Mutating a minibinder against a MobA-like NTP transferase domain

The target is a MobA-like NTP transferase domain-containing protein from Chloroflexota.

Target sequence: MDDRLRIANKVAAVVLAAGLSTRMGQPKLLLDWDGKTVIQTVLETLHNAGIERIYTVVGANREAVQECIYSLSFPVETIFNPNYSNGEMTDSIKVGIQSVQRDAEAVLIVLGDQPQMMAEVIRGVLNAYQKTGSKIIVPSYQFRRGHPWLIDRSLWGELENLNPSYTLRDFLRKHQDEIHYFEVDTPTVLQDLDTPQDYQQFKPS

Starting binder: RRRRRFSRSELRRILRAVRRNPELYQEFLSFLARYGNGDGNNPDPPFDDDWFANEEELLKFLEKFLEELRRRRR

Here is the predicted structure of the unmutated complex.
């Protein structure tokens, strides 16, 4: 029995896909990425890494994003964040975590605009969680924090009840001694699509 | 008291050694998270901001980190 597959079955992914794409000037999650959309690419990478419980928080362009999700060959639950126009990542994380089944041991927080995310990085994060028992795993590249990060179930209640004035940064600072930084040799953990220049630079030919 | 200052080349060598040592890597990243952008006088940055503007600033934080480690040995 492969222990790596066992841990992936116990970890859910919450994909943040509710943003407005303001600096891109068009719906970035729907942009072409090697014959698929950006959002489909992210979701397929999670599936290929062994994650079976995938929750995608949608907002802006929810109907078009849901259509992309519906075309996938594996299940993905969509969750609407009605407050998407306020731009708060914390709201989408709250909504996503509230929907995750209680028997999951941890959640991956995944950015929907990182189509260069690698399955091996996801598997490395899961392995680090299993090996260290740390409550928060964050991949890092050259001393910079990246994504996706993993948050143990013991911390979900705190995230669901964050005071509006208490930021996600405050949460991480409070728990800084519970973060295990997983060093990677790829900058992809830092690379999201924000501007048209990012898309032109990173898109596959 | 003040310690002898490290040369730039010594700090770069030490930085590479920190990257290769899992425990030091964790400690240095935790140190950066405590002091890199939040010295008490500046607004907190967004979550994904760089803790440092350039390599020279990173080496400066490394030097402070090494000083903290020396104090802890006692």
């Amino acid at each position: 029995m492969d222990d790596r597959l066992r841990i992936a079955n116990k970890v859910a992914a919450v994909v943040l896909a509710a943003g407005l794409s303001t600096r891109m000037g068009q719906p970035k999650l729907l942009l072409d990425w090697d014959g698929k959309t950006v959002i489909q690419t992210v979701l397929e990478t999670l599936h290929n890494a062994g994650i079976e419980r995938i929750y995608t928080v949608v907002g802006a362009n929810r109907e078009a994003v849901q259509e992309c999700i519906y075309s996938l060959s594996f299940p993905v639950e969509t969750i609407f964040n009605p407050n998407y126009s306020n731009g708060e990542m914390t709201d989408s994380i709250k909504v996503g975590i509230q929907s995750v089944q209680r028997d999951a041991e941890a959640v991956l927080i995944v950015l929907g605009d990182q189509p260069q995310m690698m399955a091996e990085v996801i598997r490395g994060v899961l392995n680090a969680y299993q090996k260290t028992g740390s409550k928060i795993i964050v991949p890092s590249y050259q001393f910079r924090r990246g994504h996706p990060w993993l948050i143990d179930r013991s911390l979900w209640g705190e995230l669901e009840n964050l005071n509006p004035s208490y930021t996600l940064r405050d949460f991480l600072r409070k728990h800084q001694d519970e973060i295990h930084y997983f060093e990677v040799d790829t900058p992809t953990v830092l690379q999201d699509l924000d501007t048209p220049q990012d898309y032109q630079q990173f898109k596959p030919s | 008291r003040r310690r002898r200052r490290f040369s730039r080349s010594e700090l770069r060598r030490i930085l590479r050694a920190v990257r290769r040592n899992p425990e030091l890597y964790q400690e240095f990243l935790s140190f950066l998270a405590r002091y890199g952008n939040g010295d008490g006088n500046n607004p907190d940055p967004p979550f994904d901001d760089d803790w440092f503007a350039n390599e020279e600033e990173l080496l400066k934080f490394l030097e402070k980190f090494l000083e903290e480690l020396r104090r802890r040995r006692r």

All structures here, and every gain, loss or tie, come from computation rather than measurement.

1. What does Asn37→Ser do to a binder loop residue with no lasting hold on the target? Result: The candidate is predicted to bind better and becomes the running best. Serine makes no lasting contact either, and binder Asp44 moves near the like-charged target Asp194, so the contacts do not explain the gain.

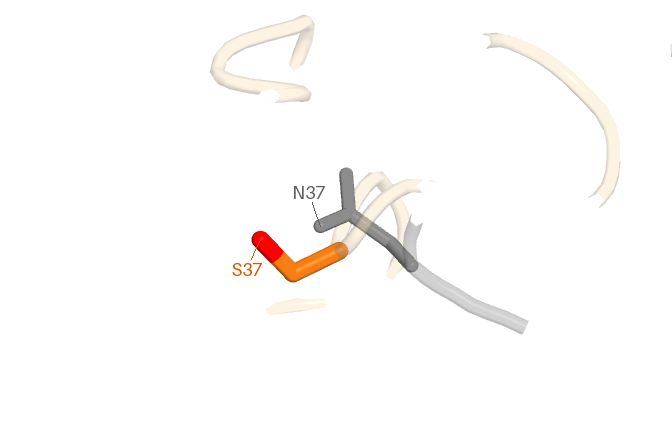
Asn37→Ser, with no target residue near enough to draw; close-ups show old side chains in gray, new ones in orange and target residues in blue. These views use one predicted model apiece and draw its polar contacts as dashes; the text counts only contacts that most of the models share.

2. How does Leu15→Tyr + Asp48→Glu + Asn54→Leu fare? Leu15, in the binder's first helix, rests against target Phe143; in the loop, Asp48 grazes target Arg169 and Asn54 has no regular partner. Result: Predicted binding is far weaker, with no reliable placement on the target. Tyrosine may crowd Phe143, but no single mutation can be blamed.

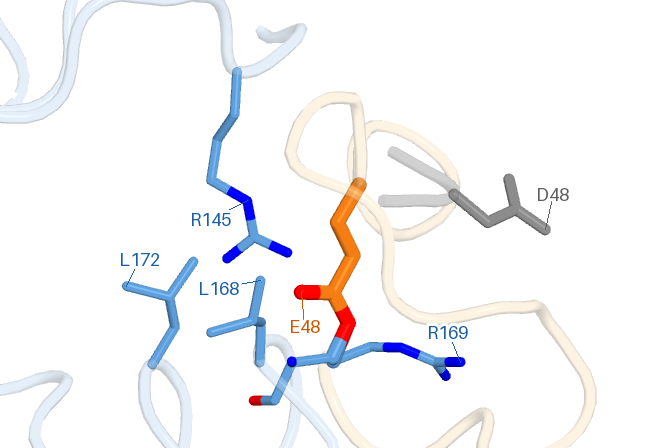
Asp48→Glu, with target Arg145, Leu168, Arg169 and Leu172.

3. What follows from Gln26→Phe in the second helix? The glutamine lies against target His180 and Tyr181 and hydrogen-bonds to the Tyr181 backbone. Result: This is a large predicted loss, and the binding position becomes uncertain. A phenyl ring cannot supply that hydrogen bond and may be too bulky beside the target's strand.

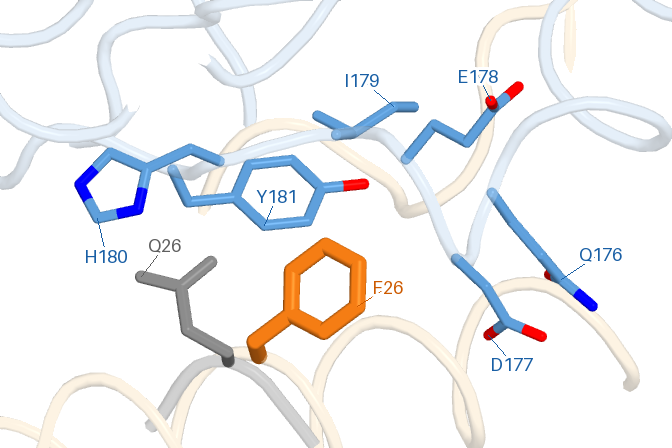
Gln26→Phe laid onto the earlier design's pose, with target residues Gln176 through Tyr181.

4. How does Leu29→Met compare, where the second helix meets target Phe143 and Tyr181? Result: The candidate ranks better and is the new running best. Methionine touches the same rings, and its flexible, unbranched chain may fit them more comfortably. The predicted gain comes although binder Phe47 leaves target Trp149 and binder Asp44 loses a salt bridge to target Arg23. Asp44 also moves away from target Asp194, perhaps easing repulsion.

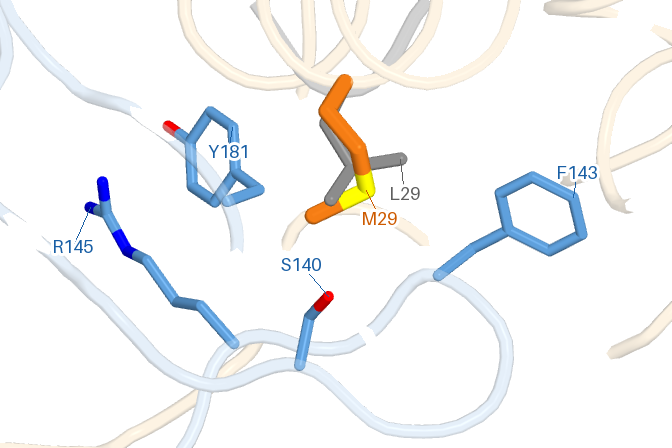
Leu29→Met, with target Ser140, Phe143, Arg145 and Tyr181.

5. What about Leu15→Phe + Leu32→Gln + Gly38→Val? Leu15 leans on target Phe143, Leu32 in the second helix just reaches that ring, and loop residue Gly38 brushes target Arg169. Result: The candidate is expected to be a much weaker binder, and no dependable complex emerges. Extra bulk at 15, polarity at 32 or a stiffer loop could each be responsible.

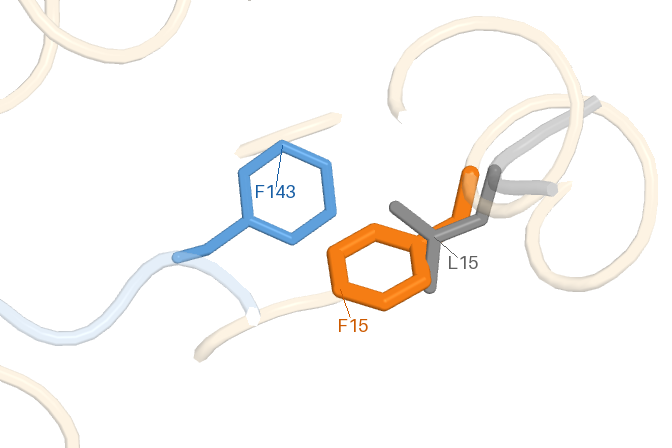
Leu15→Phe, with target Phe143.

6. What is the effect of Ser30→Arg + Ala33→Glu + Phe47→Asp? Ser30 and Ala33, on the second helix, only skim target Gln176 and Tyr181, while loop residue Phe47 now lies against target Leu111 and His147. Result: Predicted binding is stronger, and all three mutations join the running best. Arg30 contacts target Gln176 and hydrogen-bonds to the backbones of Gln176 and Ile179. Glu33 nestles among target Arg145, Leu172, Gln176 and Ile179, forming a salt bridge with Arg145, a hydrogen bond to Tyr181 and a backbone hydrogen bond to Arg173. Asp47 merely grazes target Arg169. Elsewhere, binder Arg34 bonds to target Gln176 and binder Asp50 pairs with target Arg144, while binder Val18 leaves Phe143. The richer polar network plausibly helps, though the credit cannot be divided.

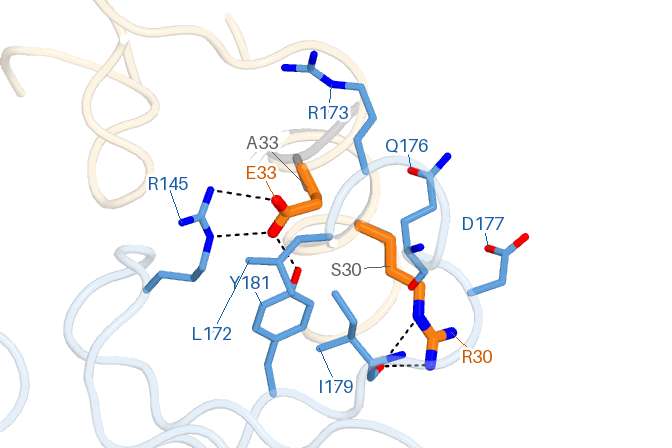
Ala33→Glu and Ser30→Arg, with target Arg145, Leu172, Arg173, Gln176, Ile179 and Tyr181.

7. How does Gln26→His do, given glutamine's contact with target His180 and Tyr181 and its bond to the Tyr181 backbone? Result: It is predicted to bind worse. Histidine keeps the packing but drops the hydrogen bond. Binder Val18 regains target Phe143, but binder Arg19 loses its salt bridge to target Asp185, and Arg30 its bond to target Ile179. Together with the phenylalanine result, this suggests that glutamine's flexible amide suits the strand better than a ring.

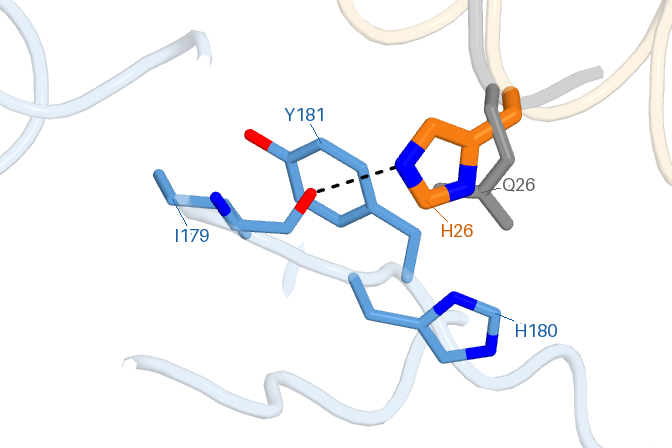
Gln26→His, with target Ile179, His180 and Tyr181.

8. What happens with Asp48→Ser, at a loop residue whose backbone now hydrogen-bonds to target Arg145? Result: Predicted binding is about the same, so Asp48 stays. Serine lacks that bond and only brushes target Arg169, suggesting that neither the bond nor the charge is essential.

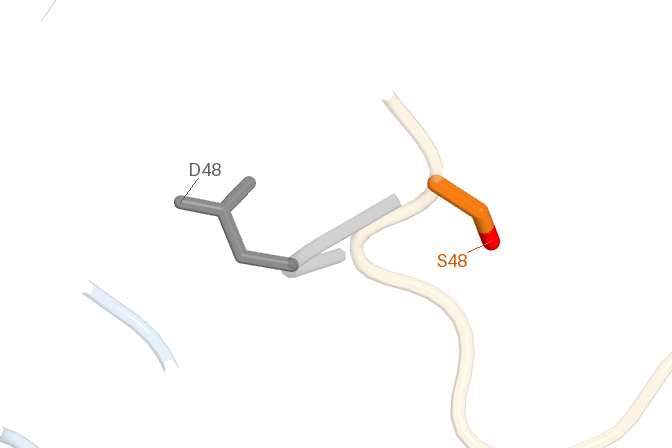
Asp48→Ser, with the old binder laid onto the new pose and no target residue near enough to draw.

9. What does Asp47→Glu change, where the loop makes glancing contact with target Arg169? Result: The candidate ranks about level with the running best and is not kept. Glutamate lies near target Asp192 and Asp194 without an evident penalty, perhaps because the loop is mobile.

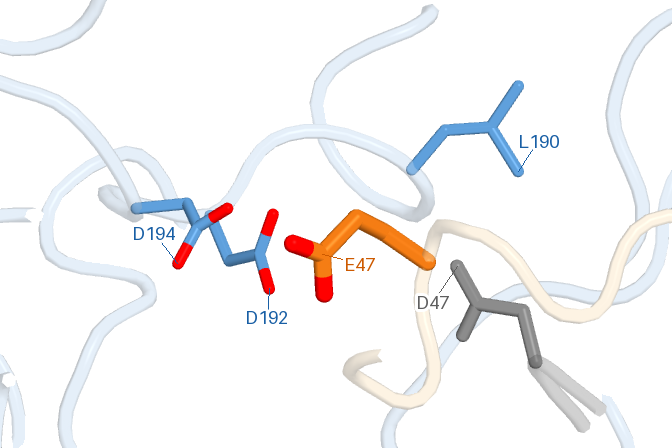
Asp47→Glu, with the old binder laid onto the new pose, near target Leu190, Asp192 and Asp194.

10. How does Leu15→Phe + Phe28→Trp + Glu33→Ala perform? Leu15 and the second helix's Phe28 both press against target Phe143, and Glu33 bonds to target Arg145, Arg173 and Tyr181. Result: It ranks far worse, without a trustworthy docking position. Larger rings may overfill the space around Phe143, while alanine removes polar bonds. Every candidate with an aromatic residue at 15 has fared badly, but each carried other mutations.

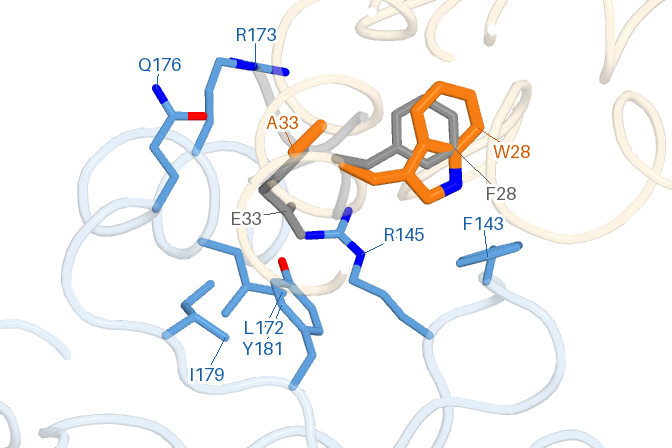
Glu33→Ala and Phe28→Trp, with target Phe143, Arg145, Leu172, Arg173, Gln176 and Tyr181.

11. What comes of Leu32→Tyr, at a helix position on the fringe of target Phe143? Result: The predicted loss is large. Tyrosine only skims target Arg169, and the binder loses contacts from Arg19 to target Glu183, Arg34 to target Gln176 and Asp50 to target Arg144. Such scattered losses suggest that leucine supports the binder's own packing, which a bulkier, more polar side chain disturbs.

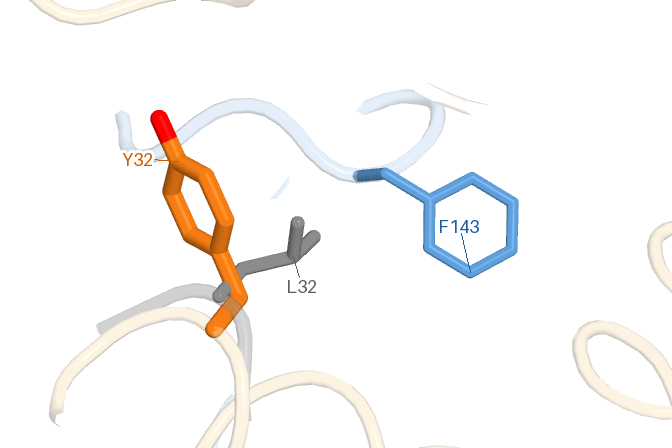
Leu32→Tyr, with target Phe143.

12. How does Glu33→Asn compare? Glutamate forms a salt bridge with target Arg145, bonds to Arg173 and Tyr181, and touches Leu172, Gln176 and Ile179. Result: Predicted binding is essentially unchanged, and Glu33 is retained. Asparagine hydrogen-bonds to Arg145 and the Leu172 backbone and keeps the backbone bond to Arg173, though binder Arg30 loses its bond to Ile179. Neutral hydrogen bonding can apparently stand in for the salt bridge.

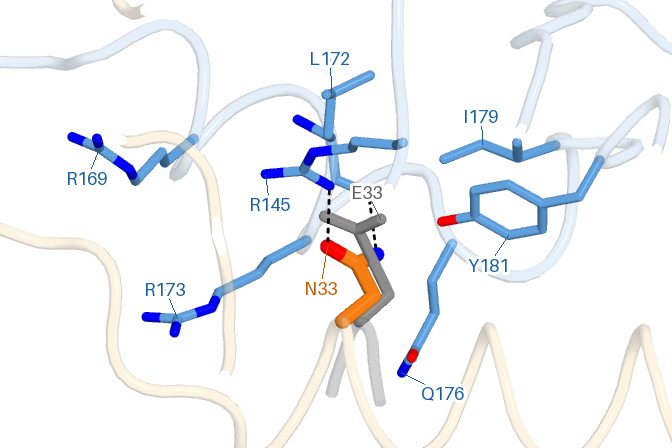
Glu33→Asn, with target Arg145, Leu172, Arg173, Gln176 and Tyr181.

13. What does Asp49→Glu do at a loop position in faint contact with target Arg145 and Arg169? Result: There is no clear predicted gain or loss, so the running best stands. Glutamate finds no lasting partner, and binder Glu33 slips off target Gln176. A charge-preserving swap at the periphery probably has little to disturb.

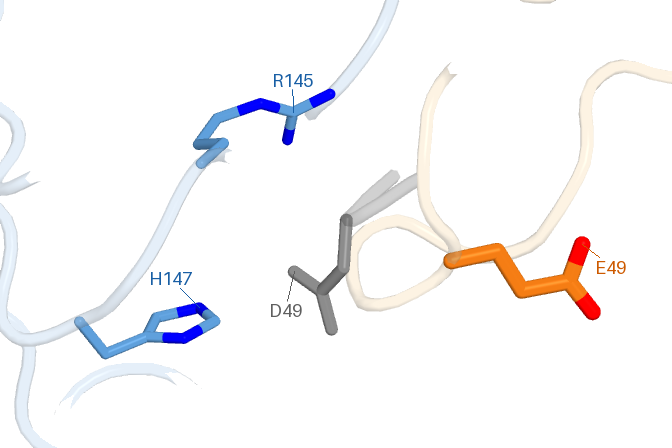
Asp49→Glu, with target Arg145 and His147.

14. What is the outcome of Leu58→Pro, where the third helix rests against target Phe143? Result: The candidate is predicted to bind far worse. Proline hardly reaches the ring. Although binder Val18 regains Phe143, Arg19 loses packing with target Glu183, Arg30 its bond to target Ile179, and Trp51 its contact with target Tyr181. Proline lacks a backbone NH, so it probably distorts the helix as well as shrinking the hydrophobic contact.

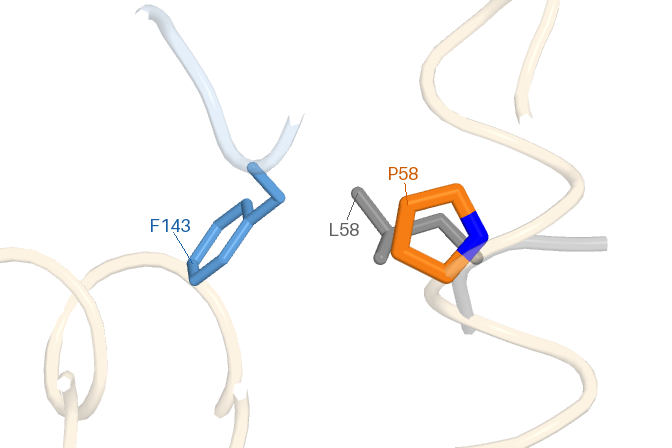
Leu58→Pro, with target Phe143.

15. How does Asp48→Trp fare at the loop position whose backbone bonds to target Arg145? Result: A weaker binder is expected. Tryptophan reaches target Met89 and Leu168, and its backbone bonds to Arg169 instead. Since serine was tolerated, the missing charge is an unlikely cause; the large ring may pull the loop into a less favorable arrangement.

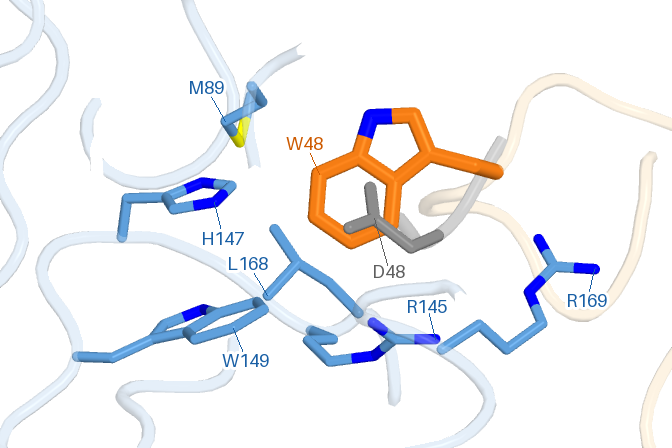
Asp48→Trp, with target Met89, Arg145, His147, Trp149, Leu168 and Arg169.

16. What follows from Tyr25→Arg + Phe28→Tyr + Phe52→Tyr? All three touch target Phe143. Tyr25, in the second helix, also hydrogen-bonds to target Ser140 and contacts Glu183, while loop residue Phe52 lies along target Arg144 and bonds to it through its backbone. Result: Predicted binding is much weaker. Arg25 forms a salt bridge with Glu183 but gives up Ser140 and Phe143. Tyr28 stays on Phe143, whereas Tyr52 keeps only its packing with Arg144. Binder Val18 returns to Phe143, but Arg19, Arg34 and Trp51 lose contacts. Thinner aromatic cover around Phe143 is a plausible cause, though no mutation is tested alone.

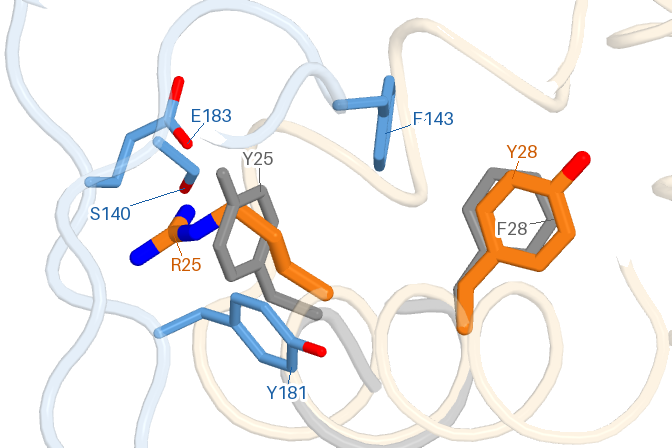
Tyr25→Arg and Phe28→Tyr, with target Ser140, Phe143, Tyr181 and Glu183.

The best design overall is candidate 6, carrying Leu29→Met + Ser30→Arg + Ala33→Glu + Asn37→Ser + Phe47→Asp. It is predicted to bind far better than the start, with a confidently modelled interface.

Final binder: RRRRRFSRSELRRILRAVRRNPELYQEFMRFLERYGSGDGNNPDPPDDDDWFANEEELLKFLEKFLEELRRRRR

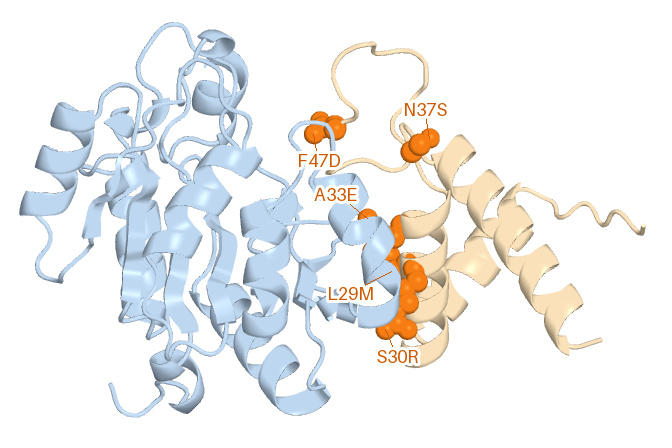
The final complex, with the target in pale blue, the binder in pale orange and side chains that differ from the start as orange spheres.

The predictions favor a close-fitting, largely hydrophobic pocket around target Phe143, built from binder Leu15, Tyr25, Phe28, Met29, Phe52 and Leu58, with Leu32 at its edge. Methionine is preferred to leucine at 29, where it also meets target Tyr181.

Around this pocket, they favor polar side chains matched to the target: glutamine at 26 for the Tyr181 backbone, and glutamate or asparagine at 33 for Arg145. In the best design, binder Arg30 and Arg34 hydrogen-bond to target Gln176, Arg19 pairs with target Glu183 and Asp185, and Asp50 pairs with target Arg144, though none of these is tested alone. In the binder's loop, serine is preferred to asparagine at 37, and conservative or small polar swaps at 47 to 49 make little difference.

The predictions argue against rings at 26, tyrosine at 32, tryptophan at 48 and proline at 58. They also discourage larger or more polar residues around Phe143, although the evidence at 15, 25, 28 and 52 comes only from combined mutations.